# Recognition of a Nocardioides Asp23/Gls24 protein by a nanobody

The target was an Asp23/Gls24 family envelope stress response protein from Nocardioides, possibly a single domain of it.

Target sequence: MSSPPSSPTTPADAAGSEPADRVAAAVLAVAGVDGLHGGAHGEVATYLPGRRVVGVRLRDPGCAVHVVLAWGVPIAGTAELVRRAVNGLVAGPVDVTIEDVSPPTVPAGPAS

Starting nanobody (VHH, 123 residues): DVQLVESGGGLVQPGGSLRLSCAASGFTFSIPVWGWFRQAPGKEREFIGAIDLRLGEIFYAVSVKGRFTISRDNSKNTLYLQMNSLRPEDTAVYYCAAHVGGRSRWSPPSNYWGQGTLVTVSS

Here is the predicted structure of the unmutated complex.
């Protein structure tokens, strides 16, 4: 990984314009998704020049996405929302895998 | 007092089995989401699996699917984790966790942790 060059603001500095970038952004926008996950061995990604999009594998056709969910969200329901969000961007079957669930934080609550 | 207390940890050889328990007290109703996490030394807590009564389903992390089984005994208000085919990578402190949704729109959800039970898998 290299530092980005010091340069004027460029029109390509948004969330990226590649199809995998758009899929990743859509996945991360779903309520209850805490992140994308590269699989047990980092094998789930789309490789681009000088970088990779973790947790998104584009297929021909379709797409696989691997996610981390927040503790307490409806797991199957949230996975379905992810699938629908990606289906708006990619033709063909969309496979959603829940790799991990973020641990809960303990609120300052009545138990203490 | 609302408490979760894990038990059943210990030393086991690779390929062995162990059953953990998580006893809940101070709750007056069934816990809607109840599950297990673990934490190996120097690592973040990792989700193992959970029962989600709102969906009627049990979910497992990919790393343990097929080897670990979650069950509960409502009469004892206890959650179990049956661990089979244990590997040295399963060595960790195992934590029980509960999620209780807010009772109204003015009550936030509450999360509870147990104190943990150590499992060591070593030849």
């Amino acid at each position: 990984m290299s530092s980005p060059p010091s340069s004027p603001t460029t029109p390509a500095d948004a969330a990226g314009s590649e199809p995998a970038d758009r899929v990743a952004a859509a996945v991360l926008a779903v309520a209850g998704v805490d992140g994308l996950h590269g699989g047990a061995h980092g094998e789930v990604a789309t490789y681009l020049p000088g970088r990779r999009v973790v947790g998104v594998r584009l297929r021909d056709p379709g797409c696989a996405v691997h996610v981390v969910l927040a503790w307490g969200v409806p797991i199957a329901g949230t996975a379905e929302l992810v699938r629908r969000a990606v289906n708006g961007l990619v033709a063909g079957p969309v496979d959603v895998t829940i790799e991990d669930v973020s641990p809960p934080t303990v609120p300052a609550g009545p138990a203490s | 007092d609302v408490q979760l207390v894990e038990s059943g940890g210990g030393l086991v050889q690779p390929g062995g089995s162990l059953r953990l328990s998580c006893a809940a007290s101070g709750f007056t109703f069934s816990i809607p989401v109840w599950g297990w996490f673990r934490q190996a030394p120097g690592k973040e807590r990792e989700f193992i699996g959970a029962i989600d009564l709102r969906l009627g389903e049990i979910f497992y992390a990919v790393s343990v699917k097929g080897r670990f089984t979650i069950s509960r005994d409502n009469s004892k208000n206890t959650l179990y984790l049956q661990m089979n085919s244990l590997r040295p990578e399963d060595t960790a402190v195992y934590y029980c966790a509960a999620h209780v949704g807010g009772r109204s729109r003015w009550s936030p959800p509450s999360n509870y942790w147990g104190q943990g039970t150590l499992v060591t898998v070593s030849s």

The site lay on two stretches of the target. One ran from the loop residue W71 to the helical I75 and A76, and the other from a strand around I98 and V101 to the loop prolines P103 and P104. The nanobody met them with all three complementarity-determining regions (CDRs) and with its framework residues F37, F47 and W113. Numbering is sequential along each chain and follows no antibody scheme.

Every structure and every effect on binding was a computational prediction, not a measurement. Each variant was compared with the parent, meaning the best design up to that point.

## The binder loops around target W71

The first variant was A98V+N111F, both in CDR3. Binder A98 had only grazed target W71, while N111 had hydrogen-bonded to that tryptophan and rested against target P104. Grafting the pair onto the parent was predicted to loosen its grip greatly, and no reliable complex emerged. A phenylalanine side chain cannot replace the hydrogen bond, which may have contributed, although the two substitutions were not tested apart.

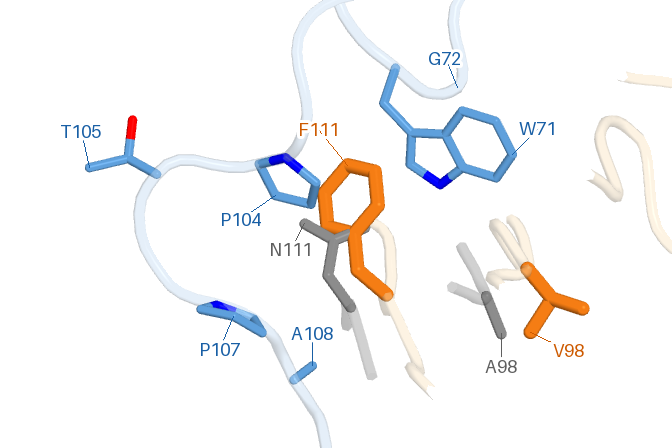
A98V+N111F near target W71 and P104, with old side chains in gray, new ones in orange and target residues in blue. In every panel, a dashed line is a polar contact in that particular model; some don't hold up in repeat predictions, and the text doesn't count them.

V33L+R54W enlarged one side chain in CDR1 and another in CDR2. V33 had contacted target W71, and R54 had brushed target G72, V73 and P74. Introducing them raised the predicted affinity, and this variant became the parent. L33 reached target W71, G72 and I75, while W54 lay against target V73 and P74. Binder D52 gained a hydrogen bond to the backbone of target A76, and F47 lost its backbone bond to target D100. Broader nonpolar coverage of the loop probably outweighed that loss.

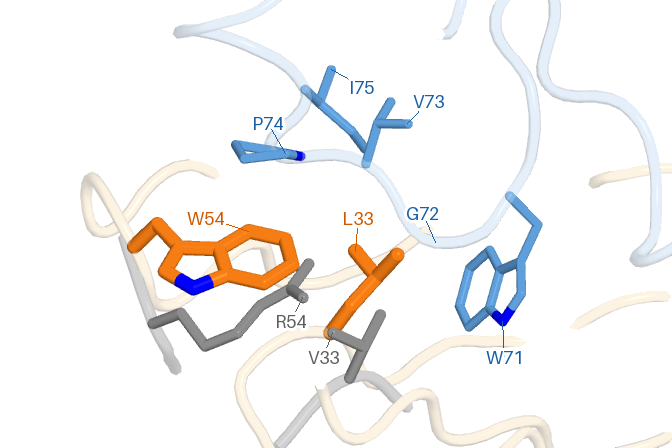
V33L+R54W beside the target segment from W71 to I75.

In G35I+N111S, a glycine at the fringe of target W71 acquired a branched side chain, and the asparagine bonded to that ring was shortened. The combination was computed to be strongly unfavorable for binding, with no dependable placement on the target. Isoleucine may have crowded the tryptophan, and serine may have been too short to reach it.

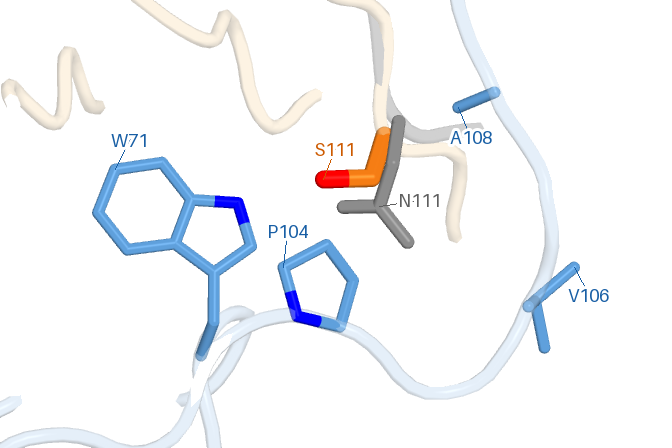
N111S near target W71 and P104, with the variant superimposed on the parent's pose.

L33W+H99N altered two residues that touched target W71 and G72, with H99 also bonding to the backbone of the latter. With these substitutions, the binder was expected to grip the target less well. W33 made its own bond to the target G72 backbone and reached target V73, but N99 kept only its tryptophan contact. Binder W54 lost its hold on the loop, and D52 its bond to target A76. The larger ring may have gained its contacts at its neighbors' expense.

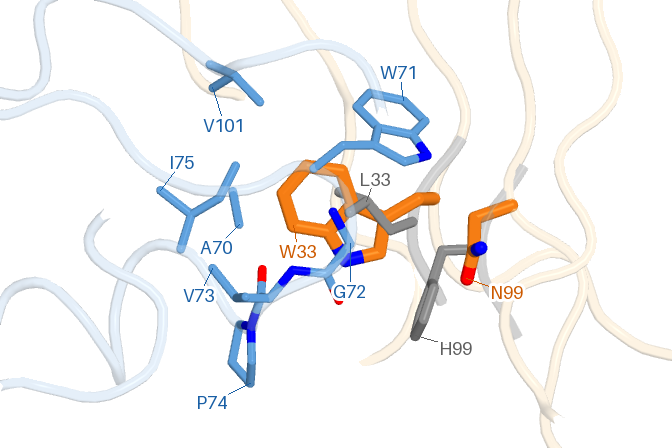
L33W+H99N with target W71, G72, V73 and I75.

L33R+F59N placed polar side chains at two nonpolar contacts. L33 had lain against target W71, G72 and I75, and F59 against target I75, A76 and I98. The modelled variant bound far worse and had no trustworthy pose. Removing hydrophobic packing from both patches at once was a plausible cause.

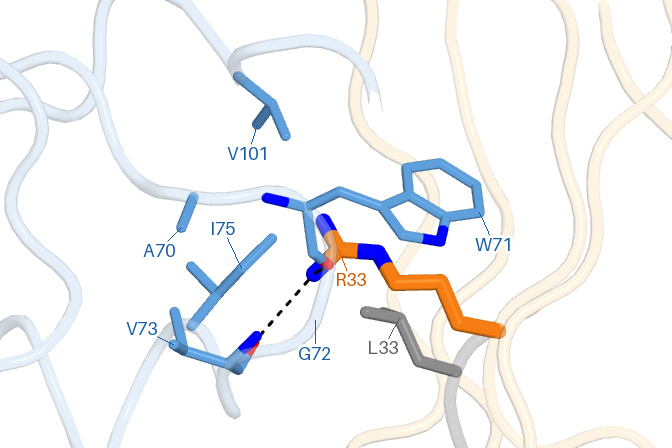
L33R near target W71, G72, V73 and I75.

L33F+A98T changed the same leucine, along with the alanine at the edge of target W71. The predicted grip weakened sharply. F33 retained the leucine's partners and T98 made a backbone hydrogen bond with target W71, yet binder D52 lost its bonds to the backbone of target I75 and A76, and W54 left target V73. Accommodating the new side chains may have shifted CDR2 away from the helix.

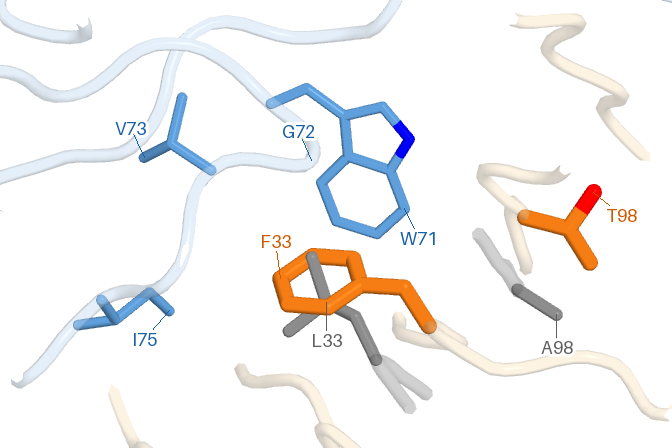
L33F+A98T beside target W71, G72 and I75.

## CDR2 and the junction of target loop and helix

W54E+F59L+N111D spanned the site. W54 had covered target V73 and P74, F59 had met target I75, A76 and I98, and N111 had engaged target W71 and P104. Together the substitutions increased the computed affinity, and all three were carried forward. E54 made no lasting contact, L59 kept target I75 and I98, and D111 kept the bond to target W71. Binder D52 lost its bond to target A76, H99 its bond to target G72, and W113 its contact with target P103. These thinner contacts did not explain the gain, although a carboxylate may accept the indole hydrogen bond more strongly than an amide does.

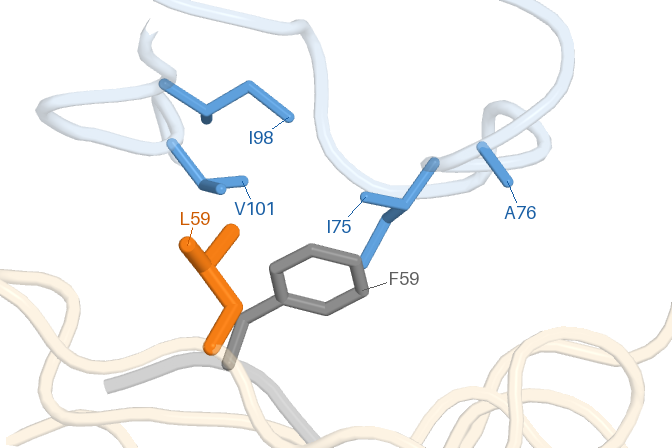
F59L among target I75, A76, I98 and V101.

L33Q+L59I replaced the leucine now lying on target W71 and G72 and the one on target I75 and I98. The pair was predicted to be roughly neutral for binding, and the parent was retained. Q33 preserved the packing and added hydrogen bonds to the backbone of target G72 and V73, whereas I59 lost target I98. A gain at one position may have offset a loss at the other.

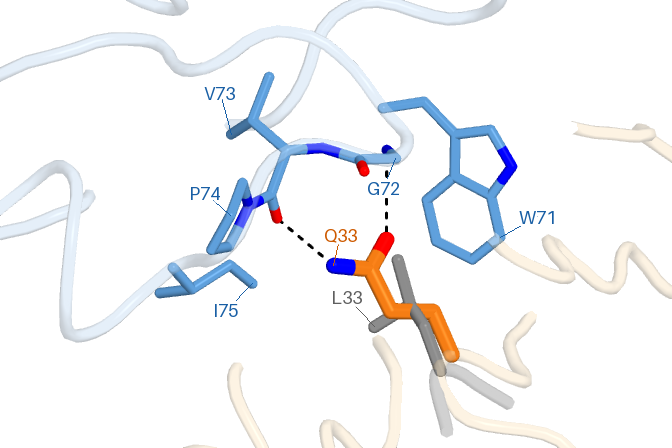
L33Q alongside target W71, G72 and V73.

D52V+H99M removed two polar side chains. D52 had bonded to the backbone of target I75, and H99 had rested on target W71 and G72. The resulting binder gripped much less well in the prediction. M99 kept the histidine's partners, but V52 could only pack against target I75. Although E54 picked up target A76, binder L33, A50 and L59 lost target G72, W71 and I75, respectively. The aspartate's bond may have helped keep the surrounding surface in register.

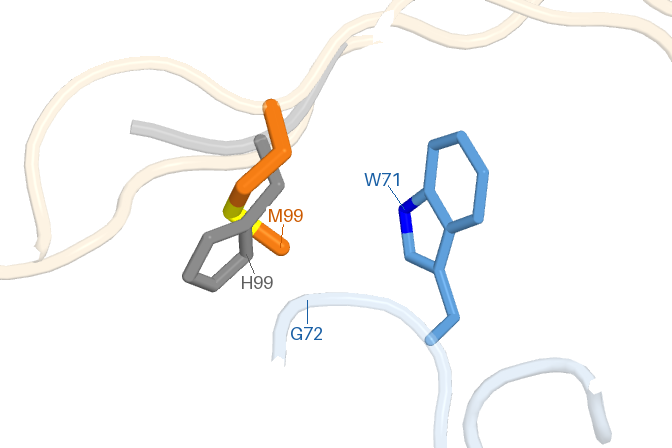
H99M next to target W71 and G72.

L33V+A97G trimmed two residues in contact with target W71. The smaller pair made predicted binding far worse. V33 still touched target W71 and G72, but G97 scarcely reached the tryptophan, and binder A50 lost it too. New contacts from F37 to target S102 and from W113 to target A108 apparently could not make up for a looser pocket around the indole.

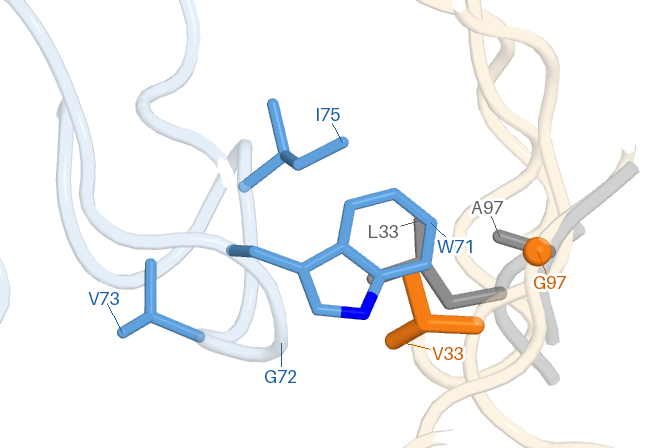
L33V+A97G around target W71 and G72.

L59F+R105E restored the aromatic ring where leucine had met target I75 and I98, and reversed a CDR3 charge that had no stable partner on the target. Grafted onto the parent, it loosened the modelled grip. F59 regained target A76, while E105 remained unengaged. The contacts alone did not account for the decline.

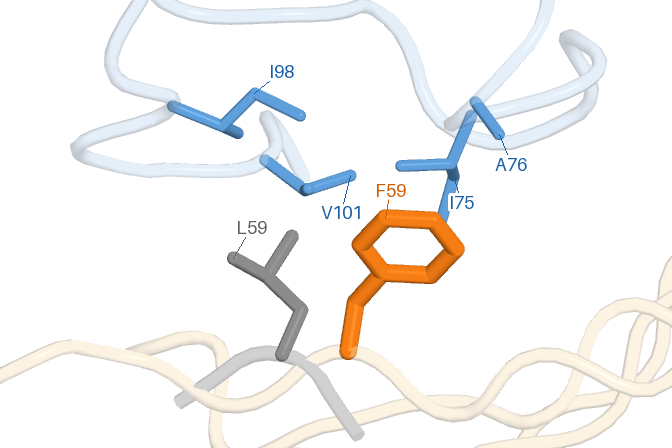
L59F, from L59F+R105E, with target I75, A76 and I98.

L59F+V100A paired the same substitution with a change at binder V100, which also lacked steady target contact. Predicted affinity again fell. Here F59 touched only target I75, and A100 stayed out of the interface. Two losses with different noncontacting partners suggested that leucine suited position 59 better, though neither variant isolated it.

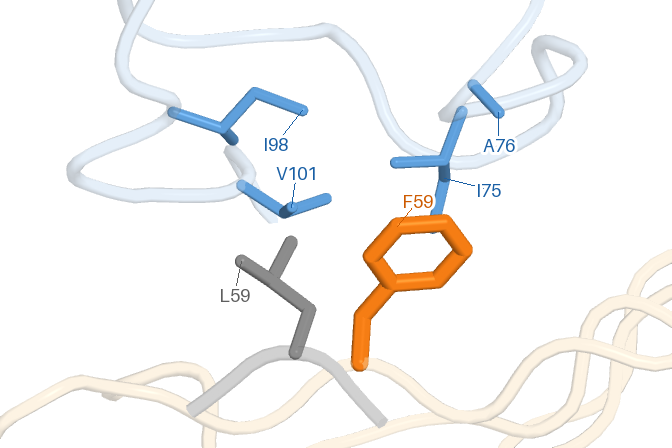
L59F, from L59F+V100A, with target I75, A76 and I98.

L55A+E57I lay within CDR2, where L55 had leaned on target A76 and E57 had made no persistent contact. The pair was computed to favor binding and became part of the parent. A55 now only skimmed target A76, while I57 packed against target I75. Exchanging a carboxylate for a branched hydrocarbon beside that isoleucine probably repaid the contact given up at position 55.

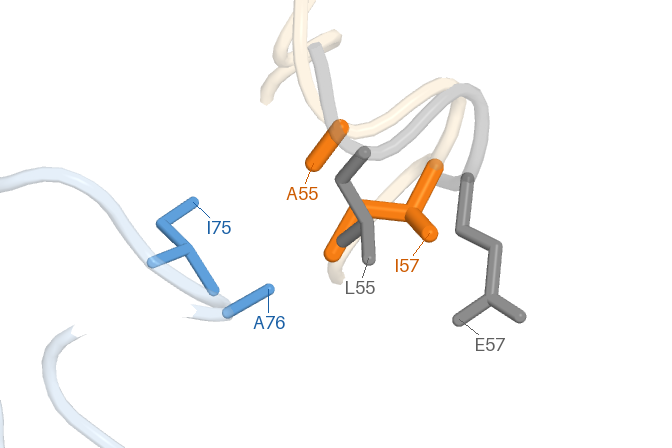
L55A+E57I beside target I75 and A76.

## The floor and rim of the tryptophan pocket

A55F+A97D replaced the alanine skimming target A76 and the one packed against target W71. With both changes, the binder was predicted to hold the target less well. F55 contacted target A76, D97 added a hydrogen bond to target W71, and binder F37 and I57 gained target P104 and A76, respectively. The cost of stripping water from a carboxylate in the pocket may have exceeded the value of these additions.

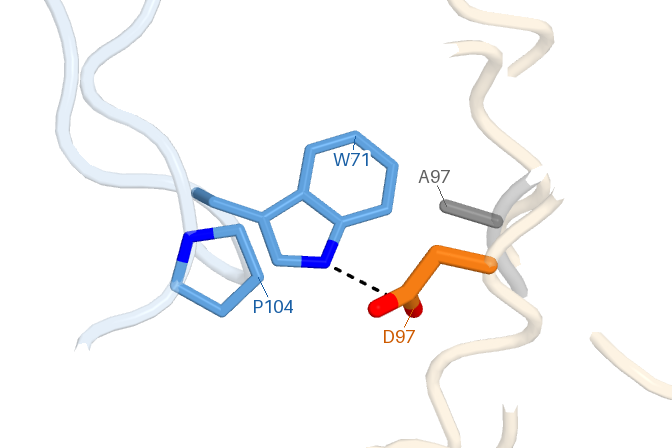
A97D near target W71 and P104.

A50L+D52V+L59M changed three contacts in CDR2. A50 had touched target W71, D52 had packed against target I75 and bonded to its backbone, and L59 had bridged target I75 and I98. Computed binding was far poorer. L50 still met the tryptophan, but V52 hardly reached target I75 and M59 kept only target I98. Binder F47 lost target W71, and V62 lost its backbone pairing with target E99. This second large loss involving D52V was consistent with an anchoring role for the aspartate, though crowding by L50 could also have contributed.

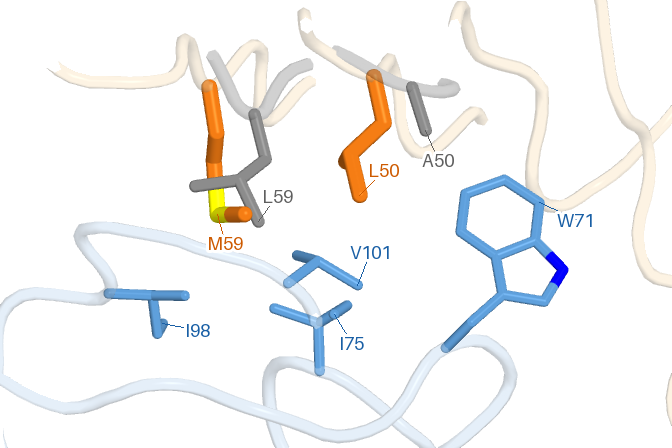
A50L+L59M with target W71, I75, I98 and V101.

W34F+G35W+D111L altered two CDR1 residues at the margin of target W71, together with the aspartate that bonded to it and touched target P104. The expected grip dropped steeply, and the binder could not be placed with confidence. As with G35I, bulk at position 35 may have filled space needed by the target's indole, but both variants also changed its hydrogen-bond partner.

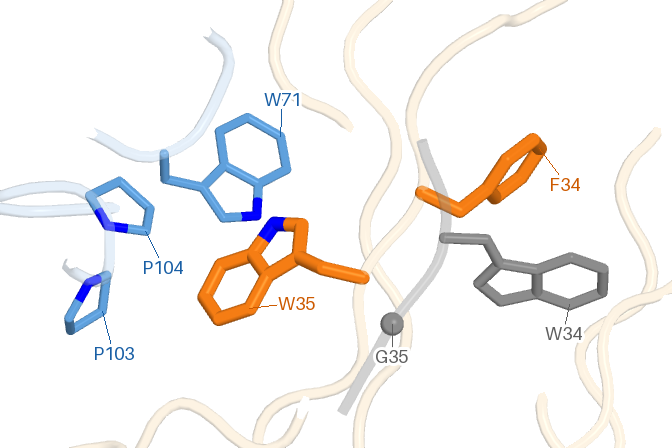
W34F+G35W near target W71, P103 and P104.

A55Y+I57F put aromatic rings where alanine had grazed target A76 and isoleucine had contacted target I75. Introducing them lowered the predicted affinity. Y55 and F57 packed against those respective residues, but the backbone bond between binder V62 and target E99 disappeared. The rings may have propped the binder away from the adjoining stretch of the target.

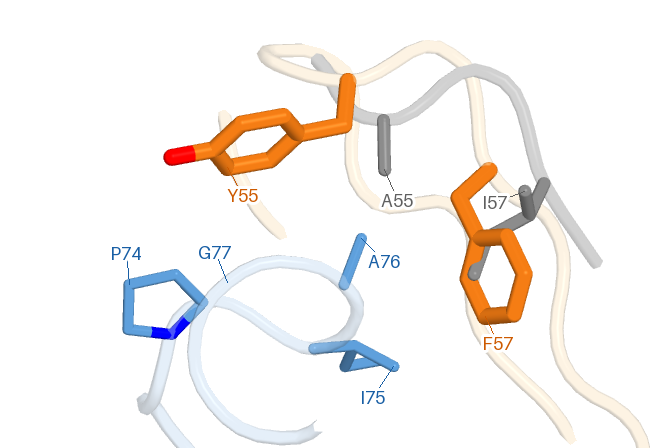
A55Y+I57F along target P74, I75, A76 and G77.

L33R+D111V exchanged the leucine on target W71 and G72 and the aspartate bonded to that tryptophan. The pair was predicted to be unfavorable for binding. R33 kept the leucine's contacts, reached target I75 and bonded to the backbone of target V73, while V111 touched only target P104. Binder H99 now bonded to target W71, but A97 lost that ring, D52 its bond to target I75, and L59 its packing there. Arginine could thus be accommodated at position 33, but the combination seemed to unsettle both the pocket and the helix contacts.

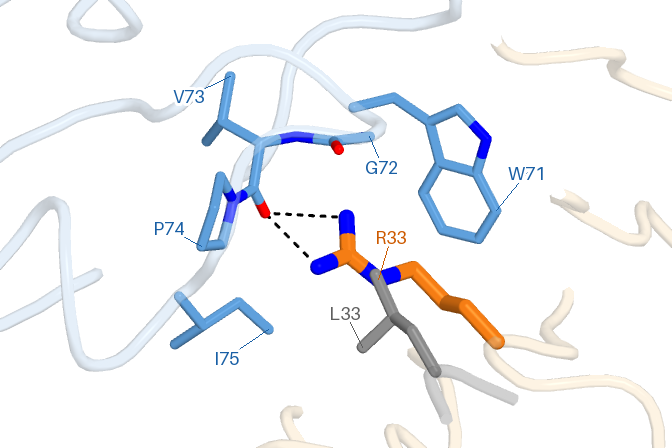
L33R beside target W71, G72, V73 and I75.

## The interface as a whole

The best design was the one produced by L55A+E57I, which differed from the start by V33L+R54E+L55A+E57I+F59L+N111D. It was predicted to bind far better than the starting nanobody, although its interface was modelled with only moderate confidence.

Final sequence: DVQLVESGGGLVQPGGSLRLSCAASGFTFSIPLWGWFRQAPGKEREFIGAIDLEAGIILYAVSVKGRFTISRDNSKNTLYLQMNSLRPEDTAVYYCAAHVGGRSRWSPPSDYWGQGTLVTVSS

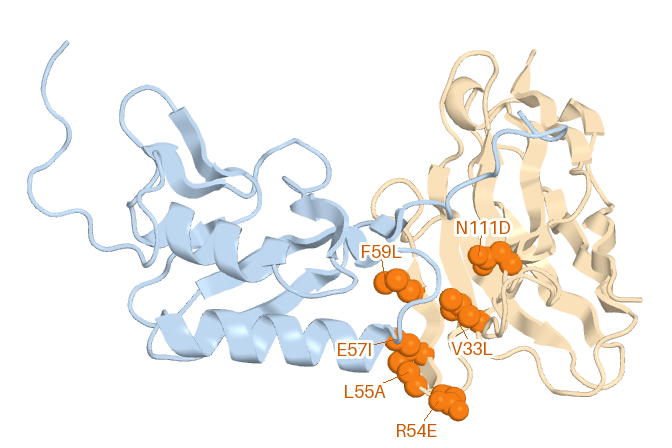
The final complex, with the target in pale blue, the binder in pale orange and the side chains that differ from the start as orange spheres.

The predictions favored a close-fitting pocket for target W71, lined by binder L33, F37, F47, A50, A97 and H99, with a hydrogen-bond acceptor such as aspartate or asparagine at 111. Position 33 seemed best served by a medium-sized side chain, leucine or possibly glutamine. At target I75 they favored D52 bonding to the backbone, aliphatic I57 and L59 packing alongside, and a small residue at 55. The binder framework completed the interface, with V62 pairing with target E99, F47 on target D100 and V101, and F37, R45 and W113 against target P103 or P104.

Because substitutions always came in groups, the warnings are also inferences. The predictions disfavored variants that enlarged binder G35, A50 or A98, shrank or charged A97, placed aromatic rings at 33, 55, 57 or 59, or put nonpolar residues at 52 or 111. Extra contacts often accompanied weaker predicted binding, and what appeared to matter more was a snug fit that preserved the hydrogen bonds to target W71 and the I75 backbone.